The target was a bacterial ABM domain-containing protein.

Target sequence: MSQPYLQVIAHYHAQPGAQEQVGALLARLAEHTRTEPANLYYEYFQSGSDPCHFVILEKYRDMHGLDEHRQTAHFQAIGIGQIIPLLARREVESHMVTPDS

Starting minibinder sequence: SLISLEVAVEIAKEVAKRLRKYVEKKGVESKEAKESLQLLENSVAWLARIPDSEDSRDQVKAIIMWLEVLRKLLGEDDVGEEPIEELELYLV

In silico complex, binder last:
């Protein structure tokens, strides 16, 4: 049987003109995030109708895995230190998923 | 926390302003130093827009990180340890 996992959905809305820089930083953050033992999935997508709007889909075993992600050097340096301050707005939600659904 | 978020924001703004004036007056040419200062300023601006939370604690850690980078690039005497030590009081 498949184990439950934590689905994280992040919406990053780049400040006008910062979308190219945000996209390049997300590529680097994704490469590092995929090396984390607790990360099961990491992809990001740029909206076709709003190039400042990115959606990041992440999966972790549970909330502990997400907490470990937040403490990594790459999330602190790239995510918190570079990407997030280039945003106009940021929304993040998460919920546990039971795959039999 | 031994200091409030409001106090942490004021400390961060003061050090960023001081370092901007320093870089401009000395004519610092290092691209890395100028980029790190911009990143520090971005982090300070964001910190000022968010409430006291885990997000603000994360951003203060990033600000400390940028100050440490700038100490290495500009010289430890020019940045000093005092702003870092003061900001760490928010994280306690």

All structures and changes in binding were computed predictions, and none was confirmed by experiment.

The first design, with isoleucine in place of the binder's Asp58, was compared with the starting sequence, and its predicted binding was far worse. Asp58, on helix 3, had formed a salt bridge with target Arg70 and rested against target Ile80. Isoleucine has no charge to pair with arginine, but the variant could not be placed reliably on the target, so the cause remained uncertain. The starting sequence stayed as the incumbent, the best design so far.

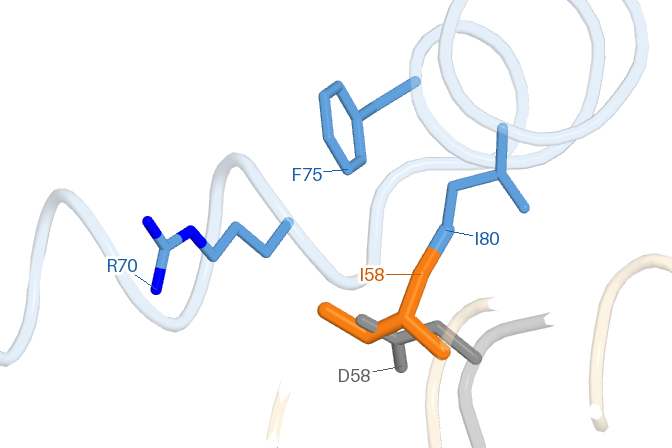
Isoleucine (orange) in place of binder Asp58 (gray), with target Arg70, Phe75 and Ile80 (blue). Here and below, any dashes link polar atoms that lie close in one sampled model; the description keeps to bonds found in a majority of the models.

With glutamine in place of Leu39, on binder helix 2, binding was expected to weaken. Both side chains lay against target Gln82, so exchanging a hydrocarbon for a longer, polar amide left the partner unchanged. The contacts did not explain the loss, and leucine stayed.

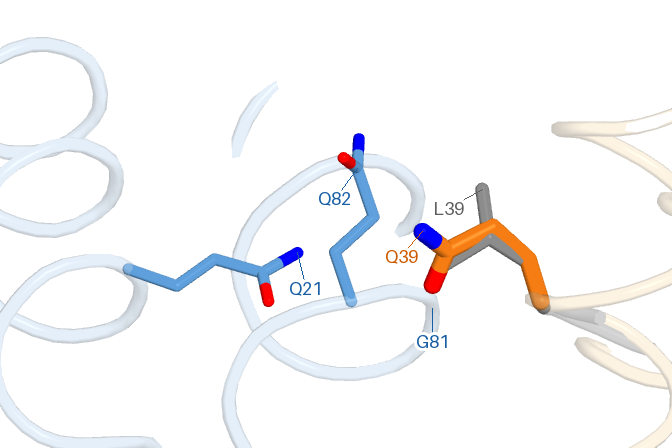
Glutamine in place of Leu39, with target Gln21, Gly81 and Gln82.

Lysine in place of Ile11, on binder helix 1, was likely to give better binding. Neither residue made steady contact with the target. A charged side chain may have suited the binder's own surface better, although the interface offered no evidence for this. The Lys11 design became the incumbent.

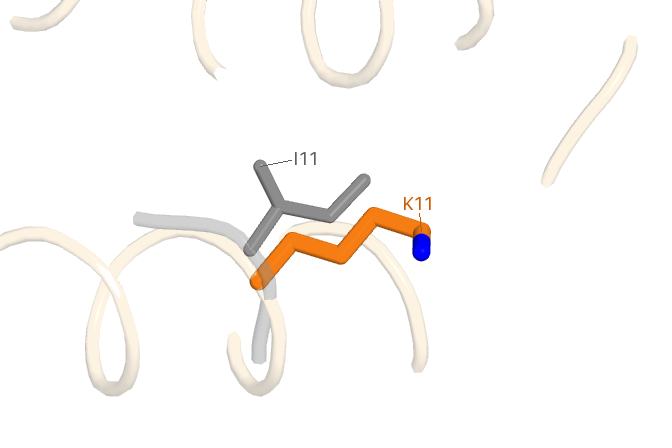
Lysine in place of Ile11, with no target residue close enough to be drawn.

A design with valine in place of Trp46, on binder helix 2, was predicted to bind far worse than the incumbent. The tryptophan had covered target Ile84, Pro85, Leu87 and Arg90, whereas valine reached only Pro85. Binder Arg49 also lost its hydrogen bond to the backbone of target Ala88. A small, branched side chain probably could not stand in for a ring on this largely nonpolar patch, and the edit was dropped.

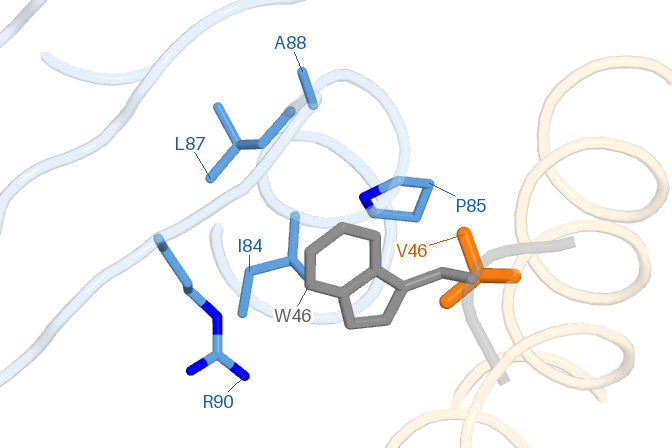
Valine in place of Trp46, with target Ile84, Pro85, Leu87, Ala88 and Arg90.

When asparagine was put in place of the binder's Leu39, modelled binding strengthened. Leucine had leaned on target Gln82, while asparagine only grazed that residue and the adjacent Gly81. A short amide may have fitted this polar spot better than either leucine or the longer glutamine, though the lighter contact did not itself explain the gain. Asn39 was carried forward with Lys11.

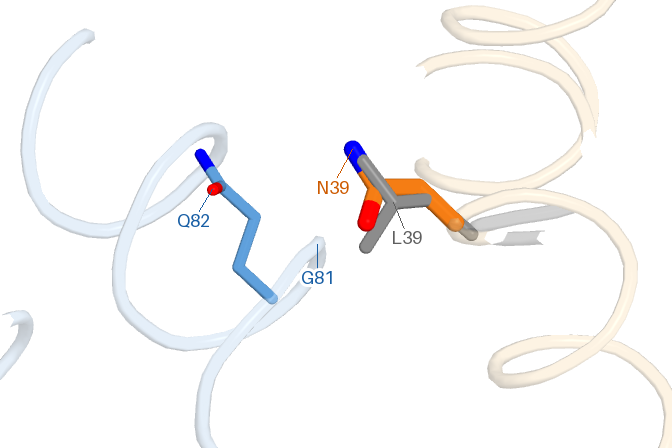
Asparagine in place of Leu39, with target Gly81 and Gln82.

With lysine in place of Asn42, on binder helix 2, binding was likely to be far poorer. Asparagine had just brushed target Pro85 and Leu86, and lysine pressed against Leu86. The closer contact may have come at the cost of fitting a long, charged side chain beside a nonpolar surface. Asn42 was retained.

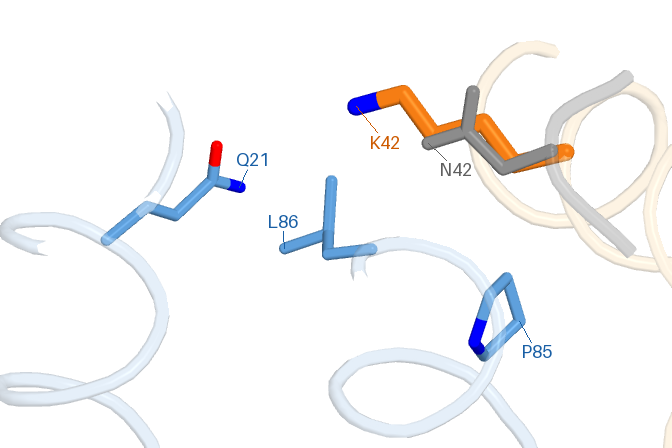
Lysine in place of Asn42, with target Gln21, Pro85 and Leu86.

Tyrosine in place of the binder's Trp46 was weighed against the incumbent, and its predicted binding was better. In the incumbent, tryptophan touched target Ile84, Pro85, Leu87 and Arg89, of which tyrosine kept Ile84 and Pro85. Meanwhile, binder Asn39 settled against target Gln82, and binder Arg49 moved its hydrogen bond from the backbone of target Ala88 to that of Pro85. The smaller ring seemed to preserve the essential nonpolar packing while letting helix 2 sit more favorably. Tyr46 joined Lys11 and Asn39 in the incumbent.

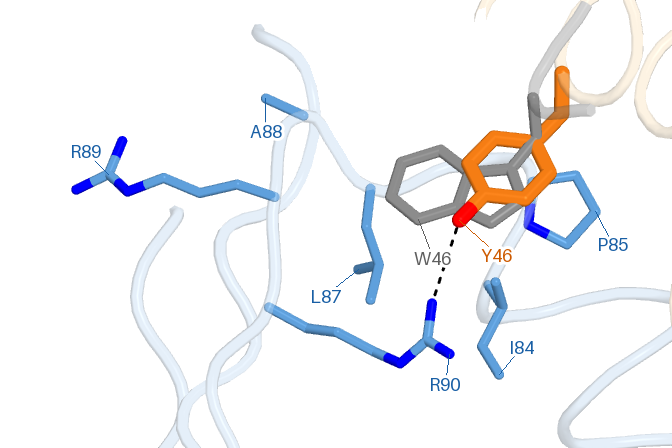
Tyrosine in place of Trp46, with target Ile84, Pro85, Leu87, Ala88, Arg89 and Arg90.

With methionine in place of Gln59, on binder helix 3, binding was expected to stay about the same. Glutamine had made a hydrogen bond to the backbone of target Ile80, while methionine lay against target Ile80 and Pro85. The new nonpolar packing may have roughly repaid the lost bond. The incumbent kept Gln59.

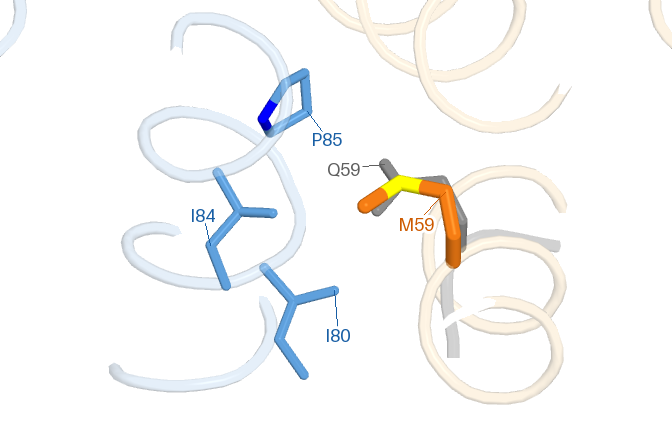
Methionine in place of Gln59, with target Ile80, Ile84 and Pro85.

Threonine in place of the binder's Asn39 was likely to make binding far poorer. Both residues met target Gln82, as leucine and glutamine had, so that contact alone could not account for the ranking. Threonine branches close to the backbone and may have fitted the helix less well or presented its polar group differently. Asn39 stayed.

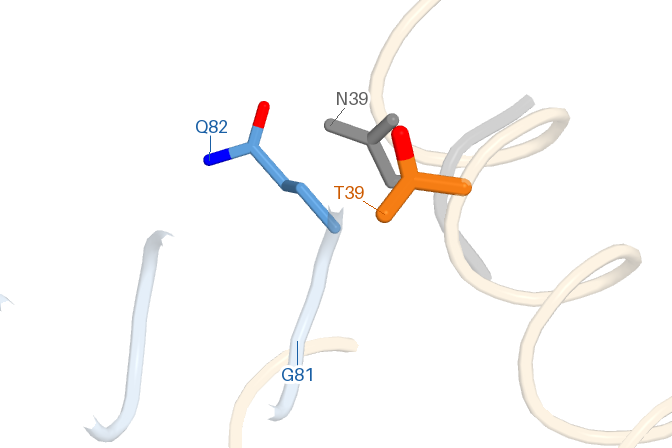
Threonine in place of Asn39, with target Gly81 and Gln82.

The design with threonine in place of the binder's Asp58 was computed to bind worse than the incumbent. Both side chains rested on target Ile80. The incumbent's model no longer showed the salt bridge to target Arg70, so its loss could not be assumed to be the cause. Taken with the isoleucine result, this suggested a preference for aspartate's charge or shape over a neutral residue branched near the backbone. Asp58 was kept.

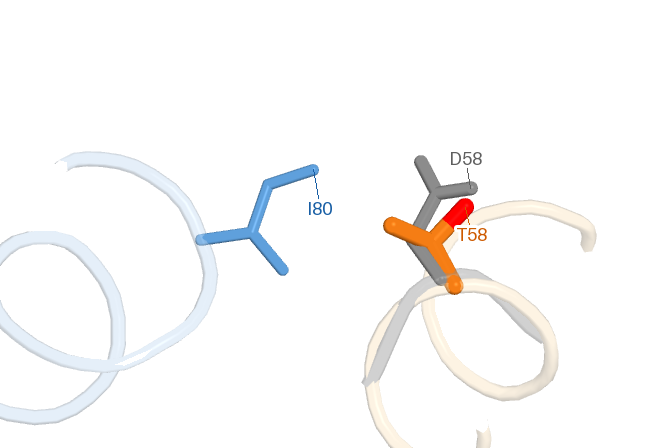
Threonine in place of Asp58, with target Ile80.

When phenylalanine was put in place of Ala62, on binder helix 3, predicted binding weakened sharply. Alanine had touched only target Ile80, whereas the ring spread across Gln76, Ala77, Ile80 and Gly81. However, binder Met65 lost contact with target Ala77, and binder Trp66 lost both its packing against target Gly81 and its hydrogen bond to that residue's backbone. The ring probably acted as a wedge where the helices needed to lie close together, and the edit was discarded.

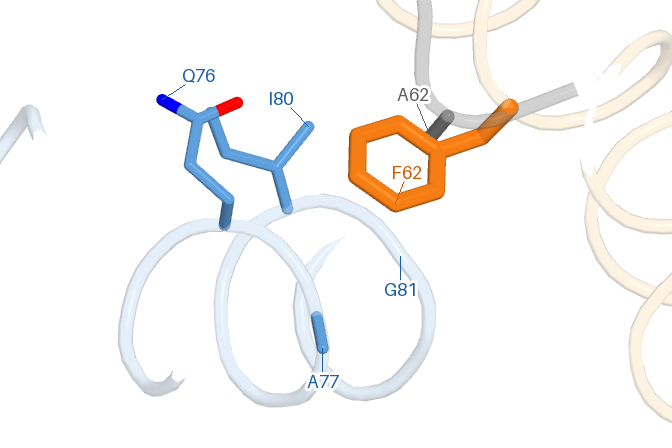
Phenylalanine in place of Ala62, with target Gln76, Ala77, Ile80 and Gly81.

With tryptophan in place of Met65, also on binder helix 3, binding was likely to be poorer. Tryptophan kept methionine's contact with target Ala77, but binder Ala62 came away from target Ile80. A rigid, bulky ring may have propped open an interface that flexible methionine allowed to close. Met65 remained.

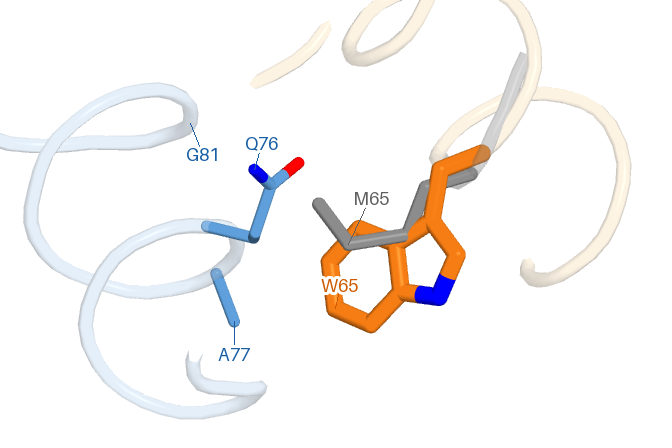
Tryptophan in place of Met65, with target Gln76, Ala77 and Gly81.

Tryptophan in place of the binder's Asn42 was compared with the incumbent, and its modelled binding was far worse. Where asparagine had skimmed target Pro85 and Leu86, tryptophan lay against target Gln21 and Leu86, and binder Asn39 lost its contact with target Gln82. Since lysine had also fared badly here, excess size seemed a likelier common cause than charge. Asn42 was again retained.

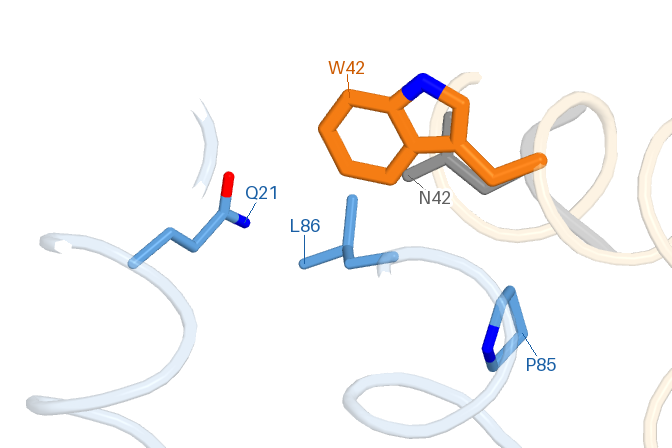
Tryptophan in place of Asn42, with target Gln21, Pro85 and Leu86.

With lysine in place of Leu5, on binder helix 1, binding was expected to persist essentially unchanged. Neither residue had a lasting partner on the target. The benefit of lysine at position 11 evidently did not extend to every nonpolar site on this helix, and Leu5 stayed.

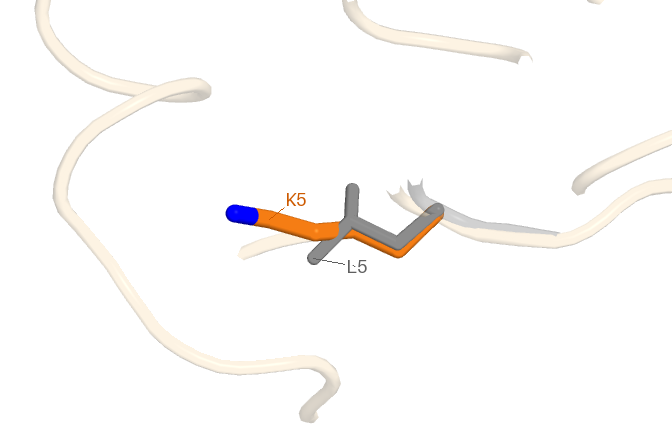
Lysine in place of Leu5, with no target residue near enough to show.

Glutamine in place of Arg20, on binder helix 1, was likely to give comparable binding. The edit removed a positive charge, but neither side chain engaged the target steadily, so there was presumably little to gain or lose. It was not carried forward.

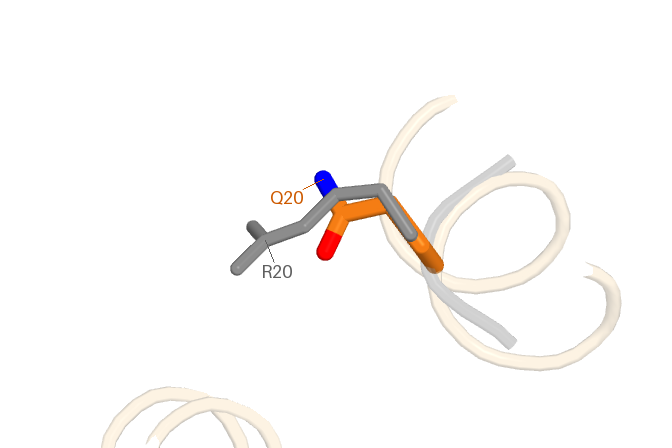
Glutamine in place of Arg20, with no target residue within drawing range.

A design with asparagine in place of Lys25, on binder helix 1, was judged about equal to the incumbent in predicted binding. Neither the long, charged side chain nor the short amide made a stable contact with the target, which probably explained the indifference. Lys25 was kept.

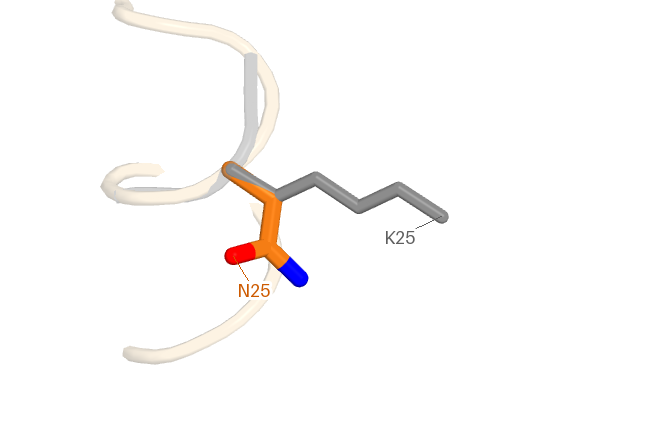
Asparagine in place of Lys25, with no target residue close enough to appear.

When aspartate was put in place of Ser30, in a binder loop, computed binding held about level. Neither residue touched the target consistently. Binder Arg49 lost its hydrogen bond to the backbone of target Pro85, which suggested that this particular bond was not decisive. The incumbent was unchanged.

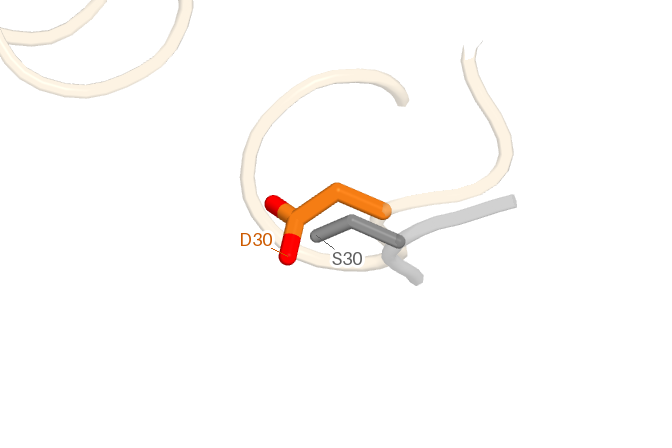
Aspartate in place of Ser30, with no target residue near enough to be drawn.

The best design overall carried lysine in place of Ile11, asparagine in place of Leu39 and tyrosine in place of Trp46. It was predicted to bind far better than the starting sequence, and its interface was modelled with confidence.

Final sequence: SLISLEVAVEKAKEVAKRLRKYVEKKGVESKEAKESLQNLENSVAYLARIPDSEDSRDQVKAIIMWLEVLRKLLGEDDVGEEPIEELELYLV

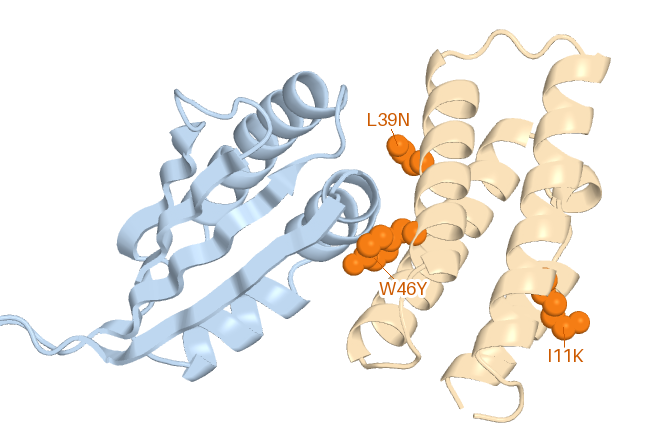
The final complex, with the target pale blue, the binder pale orange and the side chains that differ from the start as orange spheres.

The predictions favored a binder that laid helices 2 and 3 closely along the target from Ala77 to Arg90. On binder helix 2, they favored an aromatic ring at position 46 over target Ile84 and Pro85, with tyrosine ahead of tryptophan. The short amide of asparagine was the best residue tried both at position 39, beside target Gln82, and at position 42. Binder Arg49, which was never varied, added hydrogen bonds to the backbone of target Pro85 and Leu87.

On binder helix 3, the predictions favored aspartate at 58 and a small alanine at 62 against target Ile80, and a flexible methionine at 65 against target Ala77. Position 59 accepted either glutamine's hydrogen bond or methionine's packing. Binder Asp55 formed a salt bridge with target Arg90, and binder Trp66 covered target Gly81 and Gln82 while hydrogen bonding to the Gly81 backbone, though neither position was tested. Away from the interface, only lysine at 11 helped. The edits to avoid were larger side chains at 42, 62 and 65, and residues branched near the backbone at 39, 46 and 58. Extra contact from one side chain was a poor trade when its neighbors lost theirs.